Mutating a minibinder against a bacterial orphan protein

The target is a bacterial orphan protein, possibly a single domain of it: MKKYIFLTITLLLTFSLQAKNSESSLKYCLNIEKASEAIMKLRQAGYPLQKTMETHRRFFKGNDSFSSDVMEKLIFKAYQTPKYEYKKEEIINEFKNKNYLQCLIQTRE

The starting minibinder is: MEEEEEEEEDEEKRLKSLQNFAKVLELKVLAPEIEKNKDVDPAQYKAIKMNIEGKIEKLEEEAE

This is the structural model for those sequences.
């Protein structure tokens, strides 16, 4: 009797974990990936941080929003990465993939 | 049902904002390449720059 109850509880917990809000989170995280790619492309092309931040302020109109804050943090992360003369595509892909993964982890609760 | 529609609309607005910002950044990636042609064909450079700036402005308005 206790063994059957234990197996039943384990199975139910597995189903619970599979029912997470994945479609909405996936769409959101794909856009985080696209933004990350574009931001790192600007960084690796030598586009000054000041100009990237000016683009951010103009687009968000200086409003403090969830999206504004997330994009600002991505910009800071990208510009803390050195500019490379070789393997720019690898650096860009690693940055976008890391941010995509982190987004998926953070939105899977 | 009304709460679900409002929540979905808020999520769509945030998603649109992110999509449009990413598109603005993609257009900014083109800027260094276009600047190389400033002296070669000034009329073409000006036309391309205006077109890009118009697209960016539209993307900013759509995100509102």
């Amino acid at each position: 009797m206790k063994k059957y109850i234990f197996l039943t509880i384990t199975l139910l917990l597995t189903f619970s974990l599979q029912a997470k809000n994945s479609e909405s989170s996936l769409k959101y995280c794909l856009n985080i990936e696209k933004a990350s790619e574009a931001i790192m492309k600007l960084r690796q092309a030598g586009y000054p941080l000041q100009k990237t931040m000016e683009t951010h302020r103009r687009f968000f109109k200086g409003n403090d929003s969830f999206s504004s804050d997330v994009m600002e943090k991505l910009i800071f992360k990208a510009y803390q990465t050195p500019k490379y003369e070789y393997k720019k595509e690898e650096i860009i892909n690693e940055f976008k993939n890391k941010n995509y993964l982190q987004c998926l982890i953070q939105t899977r609760e | 049902m009304e709460e679900e529609e409002e929540e979905e609309e808020d999520e769509e607005k945030r998603l649109k904002s992110l999509q449009n910002f990413a598109k603005v950044l993609e257009l900014k990636v083109l800027a260094p390449e276009i600047e190389k042609n400033k002296d070669v064909d000034p009329a073409q450079y000006k036309a391309i720059k205006m077109n890009i700036e118009g697209k960016i402005e539209k993307l900013e308005e759509e995100a509102e």

All structures and binding effects here are computational predictions, not experimental measurements.

The first mutant changes the binder's phenylalanine 21 to serine, leucine 25 to isoleucine, lysine 28 to methionine and glutamate 60 to proline. Phe21 sits among target Thr55, His56, Phe59, Phe60 and Met71. Leu25 meets target Ala38 and Ile39, Lys28 meets target Leu42 and Thr55, and Glu60 salt-bridges target Arg58. The modeled complex suggests much looser binding, with no reliable placement. Losing the aromatic ring or putting proline in the second helix could each be responsible.

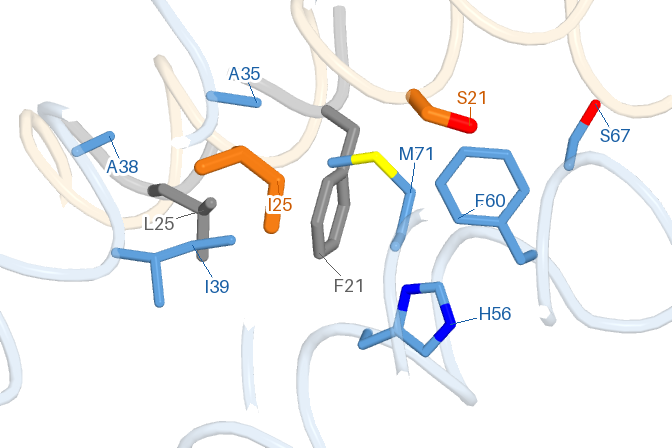
Phenylalanine 21 to serine and leucine 25 to isoleucine, old side chains gray and new orange, with target residues including Ile39, Phe60 and Met71 in blue. Here and below, any dashes link polar atoms that lie close in one sampled model; the discussion ignores those that don't recur across predictions.

The next mutation, glutamine 19 to serine, shortens a first-helix residue resting on target Asn31. Predicted binding improves, and this mutant becomes the incumbent, the best design so far. Ser19 only grazes that asparagine, which now hydrogen-bonds to the backbone of binder Leu15, perhaps because serine leaves it room.

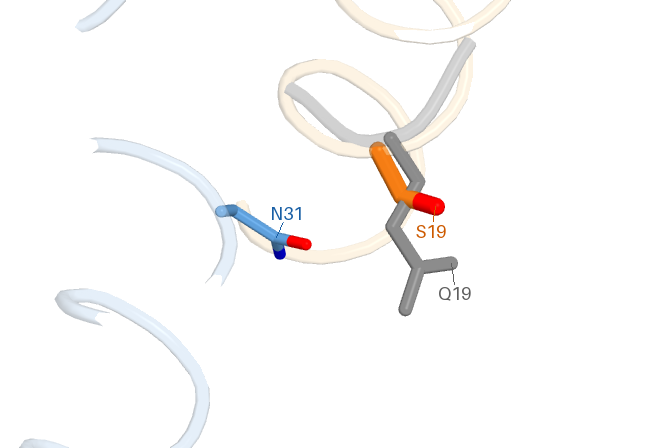
Glutamine 19 to serine, beside target Asn31.

Leucine 15 to alanine, phenylalanine 21 to lysine, alanine 22 to serine and leucine 25 to valine alter a helix face that covers target Lys27, Tyr28, Ala35, Ile39 and the Phe59 patch. Swapping these in is expected to leave a far weaker binder. No dependable pose emerges, plausibly because nonpolar surface shrinks while a charge enters a hydrophobic site.

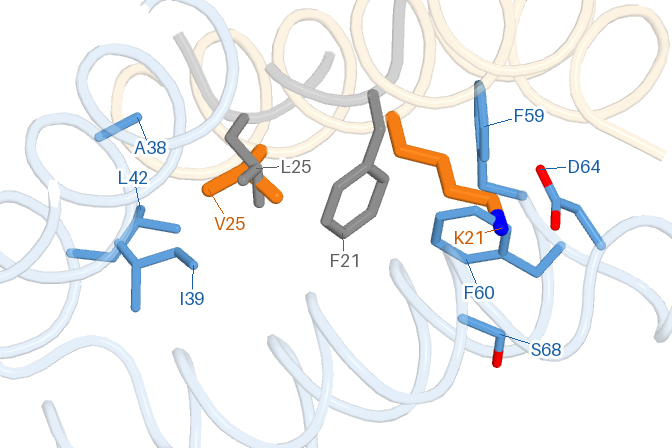
Leucine 25 to valine and phenylalanine 21 to lysine, overlaid on the incumbent's pose near target Ile39, Phe59 and Phe60.

Another mutant combines glutamate 11 to aspartate, glutamate 26 to aspartate, lysine 28 to arginine and glutamate 53 to arginine. On the target, the originals respectively hydrogen-bond to Ser24, brush Lys34 and Ala38, lean on Leu42 and Thr55, and salt-bridge Arg58. Against the incumbent, it ranks far lower for predicted binding and cannot be placed confidently. Binder Arg53 may repel target Arg58, though that mutation is not isolated.

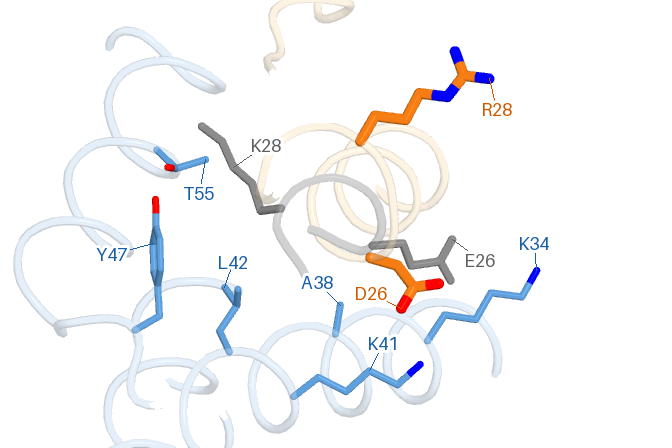
Glutamate 26 to aspartate and lysine 28 to arginine, near target Lys34, Leu42 and Thr55.

Aspartate 10 to asparagine neutralizes a loop residue with no lasting target contact. The computed verdict is about the same binding, so the incumbent stays. Asn10 is equally unengaged, which probably explains the tie, although binder Glu57 gains a salt bridge to target Arg58.

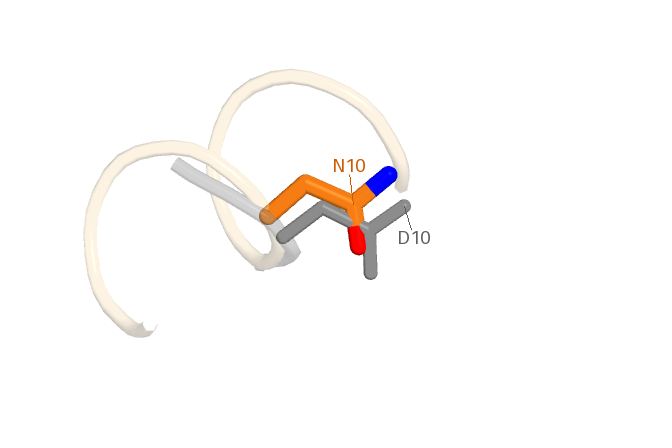
Aspartate 10 to asparagine, with no target residue near enough to draw.

Leucine 18 to alanine trims a side chain touching target Tyr28, Asn31, Ser67 and Met71. The modeled complex suggests essentially unchanged binding, and the incumbent is retained. Ala18 reaches only target Tyr28, so leucine's other contacts seem to bring little net benefit.

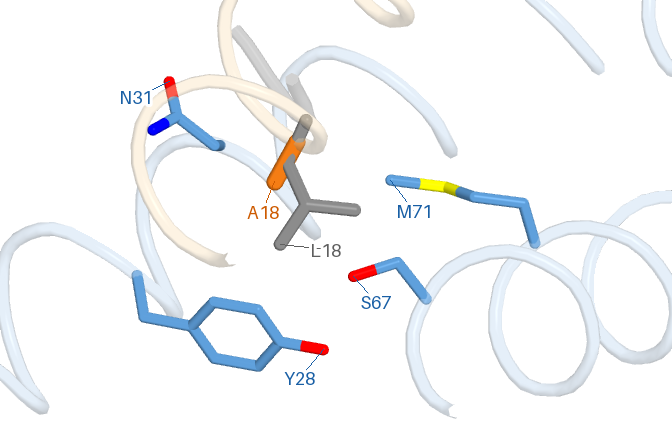
Leucine 18 to alanine, with target Tyr28, Asn31, Ser67 and Met71.

Phenylalanine 21 to histidine, leucine 25 to tryptophan and proline 32 to phenylalanine replace residues lying on the target's Phe59 patch, Ile39 region and Tyr47, respectively. Binding afterward is predicted to fall sharply. His21 loses target Thr55 and His56, which Trp25 now reaches, while Phe32 adds target Ala45. The more polar histidine may suit the patch poorly, or tryptophan's bulk may shift the helix.

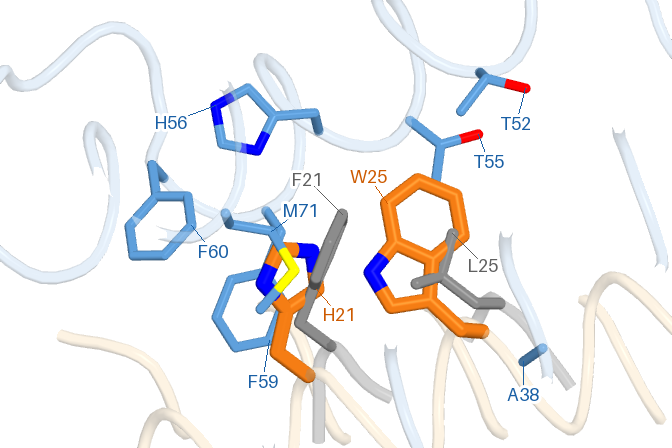
Leucine 25 to tryptophan and phenylalanine 21 to histidine, among target Thr55, His56, Phe59 and Phe60.

Next come glutamate 11 to valine, serine 19 to lysine, asparagine 20 to leucine and alanine 31 to isoleucine. Glu11 hydrogen-bonds to target Ser24 and Asn20 lies on target Phe59, while Ser19 and Ala31 skim target Asn31 and Tyr47. The swaps are expected to make a stronger binder, and all four enter the incumbent. Val11 and Lys19 touch the target lightly, Ile31 has no steady partner, and the backbone hydrogen bond of binder Leu15 disappears. Leu20 may be a better nonpolar neighbor for target Phe59, but credit cannot be assigned.

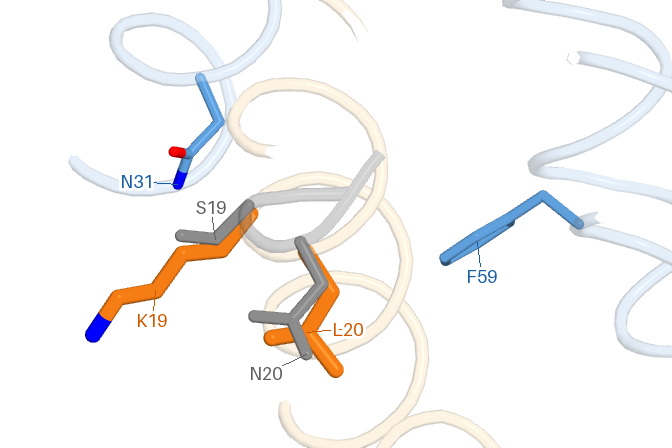
Asparagine 20 to leucine and serine 19 to lysine, with target Phe59 and Asn31.

Serine 17 to leucine and lysine 36 to glutamine now accompany leucine 18 to alanine. Ser17 grazes the target around Phe59 and Ser67, Lys36 has no steady partner, and Leu18 contacts target Tyr28, Ile32, Ser67 and Met71. The mutant ranks higher for predicted binding and becomes the incumbent. Leu17 settles on target Phe59 and Ser67, Ala18 keeps target Tyr28, and Gln36 brushes target Ala45. Binder Glu9 gains hydrogen bonds to target Ser65 and Ser67. Since Ala18 alone was neutral earlier, the gain plausibly involves the other mutations or the combination.

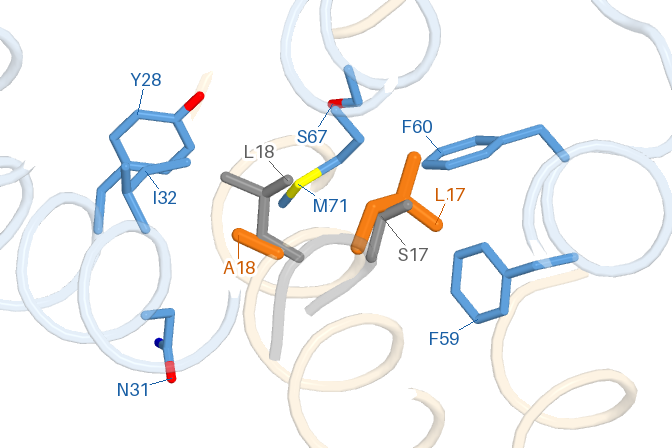
Leucine 18 to alanine and serine 17 to leucine, near target Tyr28, Phe59 and Ser67.

Leucine 15 to isoleucine reshapes a side chain lying against target Lys27 and Tyr28. On balance, predicted binding is unaffected, and Leu15 stays. Ile15 keeps both partners and adds target Ser24, suggesting that either isomer serves.

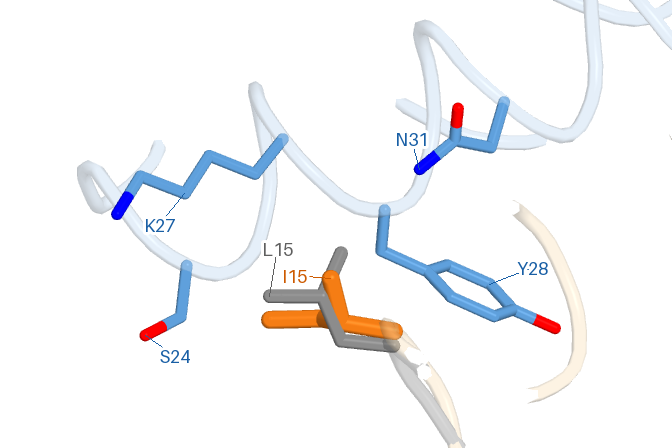
Leucine 15 to isoleucine, beside target Ser24, Lys27 and Tyr28.

Arginine 14 to isoleucine, valine 29 to aspartate and glutamate 64 to phenylalanine come together. Arg14 rests on target Phe66, Val29 meets target Ala38, Lys41 and Leu42, and Glu64 salt-bridges target Lys61. Modeling suggests far looser binding and yields no trustworthy pose. Burying aspartate's charge against target Leu42 is one possible cost.

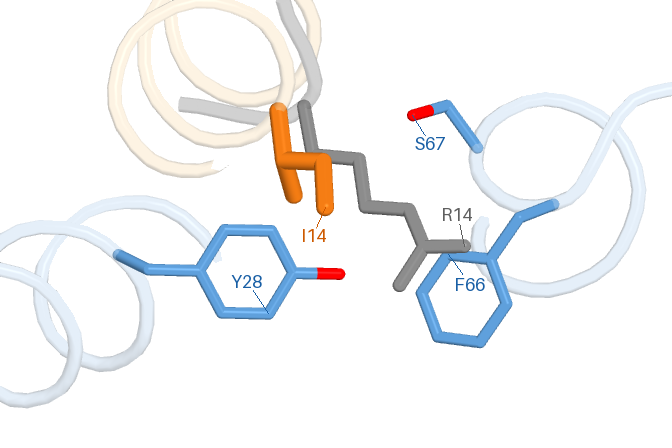
Arginine 14 to isoleucine, overlaid on the incumbent's pose near target Tyr28, Phe66 and Ser67.

Arginine 14 to methionine, leucine 15 to glutamine and lysine 28 to methionine alter the contacts with target Phe66, with Lys27 and Tyr28, and with Leu42 and Thr55. Predicted binding is greatly reduced. With the placement uncertain, contacts cannot explain why, though polar glutamine may be a poor substitute against target Tyr28.

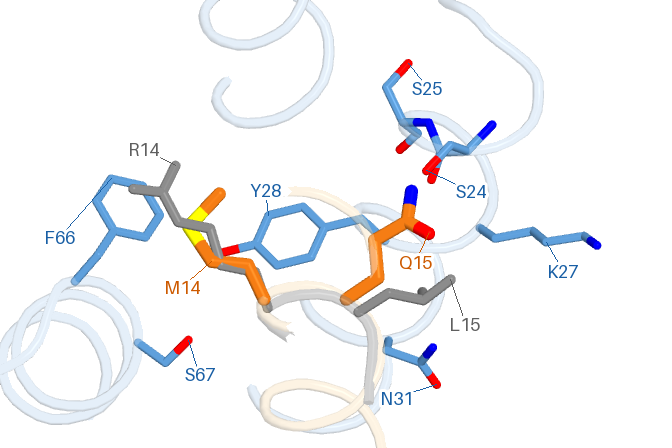
Arginine 14 to methionine and leucine 15 to glutamine, overlaid on the incumbent's pose near target Lys27, Tyr28 and Phe66.

Alanine 18 to phenylalanine enlarges a residue touching only target Tyr28. The swap is expected to leave a weaker binder. Phe18 additionally reaches target Asn31, Ile32, Ser67, Val70 and Met71, but binder Glu9 loses its hydrogen bond to target Ser65, and binder Lys19 leaves target Asn31. The ring may crowd its neighbors out of position, a reminder that more contacts need not mean a better fit.

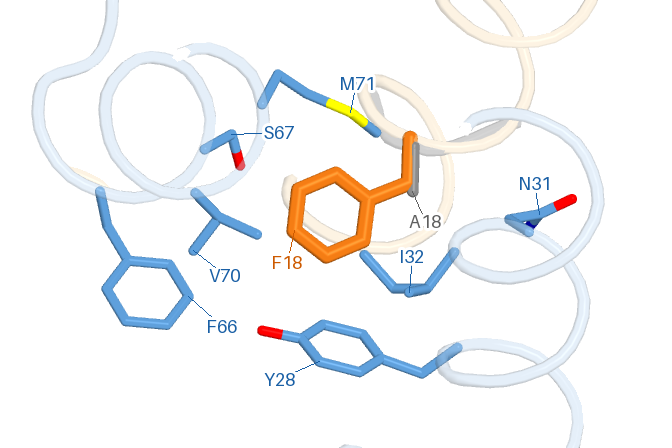
Alanine 18 to phenylalanine, among target Tyr28, Ile32, Val70 and Met71.

Another mutant joins arginine 14 to asparagine, lysine 19 to phenylalanine, phenylalanine 21 to alanine and leucine 25 to phenylalanine. On the target, the originals cover Phe66, Asn31, the Phe59 patch, and Ala35 with Ile39. It ranks far below the incumbent for predicted binding and finds no convincing pose. Alanine probably leaves the hydrophobic patch unfilled, though the other mutations may contribute.

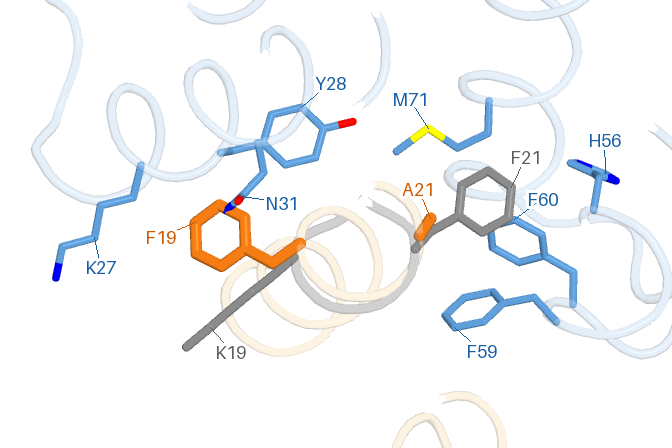
Lysine 19 to phenylalanine and phenylalanine 21 to alanine, overlaid on the incumbent's pose near target Asn31, Phe59 and Phe60.

Glutamate 2 to glycine and glutamate 7 to proline, both at unengaged loop positions, accompany lysine 28 to glutamate and proline 32 to valine. Lys28 touches target Leu42 and Thr55, and Pro32 touches target Leu42, Ala45 and Tyr47. The computed result is a tie, so none is kept. Glu28 preserves the packing, hydrogen-bonds to target Tyr47 and Thr55, and salt-bridges target Arg58, while Val32 retains only target Tyr47. Lost packing, or the cost of stripping water from glutamate, may offset the polar gains.

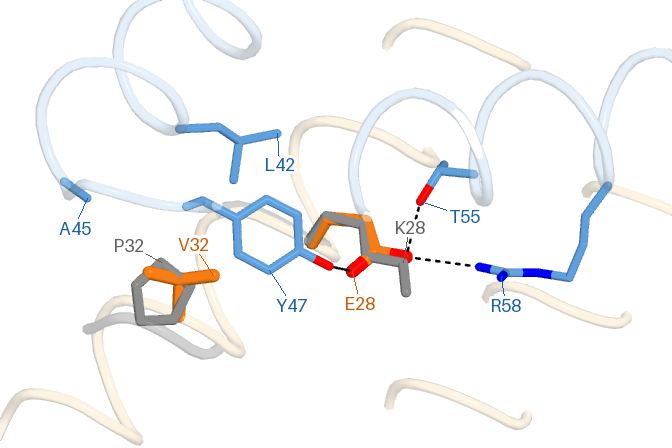
Lysine 28 to glutamate and proline 32 to valine, with target Leu42, Tyr47, Thr55 and Arg58.

Glutamate 3 to methionine, arginine 14 to glutamine and leucine 15 to isoleucine change a free loop residue and the partners of target Phe66, Lys27 and Tyr28. The modeled complex suggests about equal binding, and the incumbent holds. Met3 stays free, and Ile15 again adds target Ser24. Gln14 contacts target Tyr28 and Phe66 and hydrogen-bonds to target Ser67, while binder Glu9 loses its hydrogen bonds, apparently an even trade.

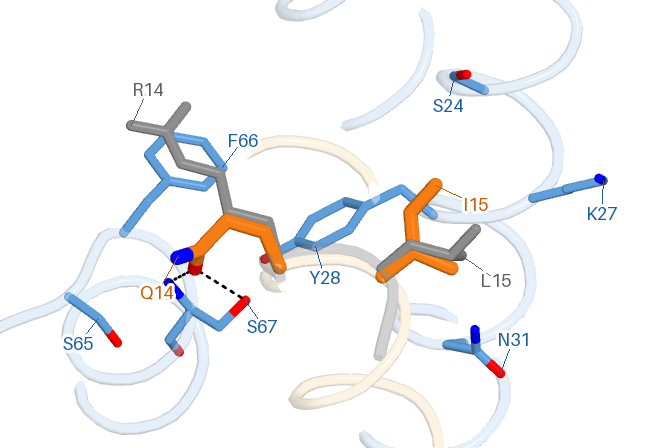
Arginine 14 to glutamine and leucine 15 to isoleucine, near target Tyr28, Phe66 and Ser67.

Glutamate 64 to glutamine neutralizes the side chain that salt-bridges target Lys61. Predicted binding is about unchanged, and Glu64 stays. Gln64 still leans on that lysine without the bridge, suggesting that this charge pair at the chain's end adds little.

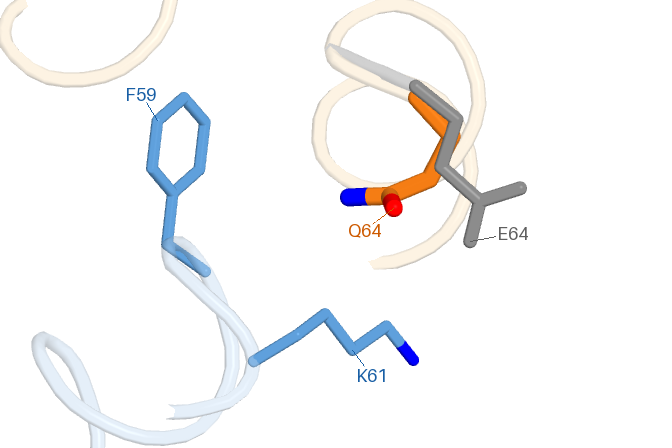
Glutamate 64 to glutamine, with target Phe59 and Lys61.

The best design overall carries Val11, Leu17, Ala18, Lys19, Leu20, Ile31 and Gln36, and is predicted to bind far better than the start. Its sequence is: MEEEEEEEEDVEKRLKLAKLFAKVLELKVLIPEIEQNKDVDPAQYKAIKMNIEGKIEKLEEEAE

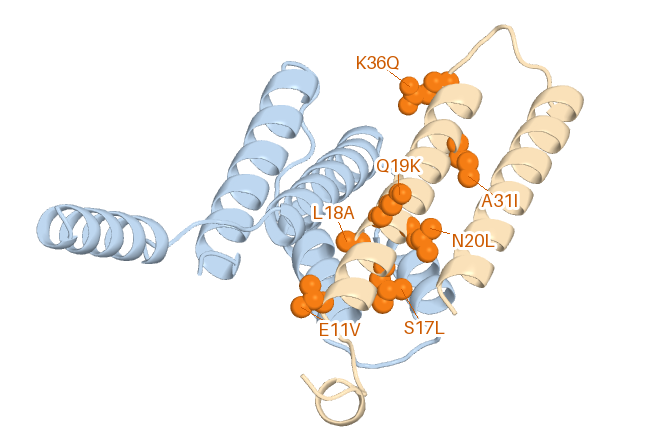
The final complex, target pale blue and binder pale orange, with side chains that differ from the start as orange spheres.

The predictions favor a binder whose first helix presents a largely nonpolar face. Binder Phe21 occupies the patch formed by target Thr55, His56, Phe59, Phe60 and Met71, with binder Leu17, Leu20 and Val24 gathered around target Phe59. Binder Leu25 and Val29 extend the strip along target Ala35 to Leu42. Every mutant replacing Phe21, Leu25 or Val29 fares far worse, although none isolates a single position.

Facing target Tyr28, the models accept leucine or isoleucine at binder position 15, and alanine or leucine at 18, where phenylalanine is best avoided. The polar edges look more forgiving: mutants with Gln14, Glu28 or Gln64 tie with the incumbent, so an extra hydrogen bond or salt bridge is no guarantee of predicted gain. More tentatively, the predictions favor keeping acidic binder residues 53 and 60 near target Arg58, and avoiding proline at 60 or new charges within the nonpolar strip.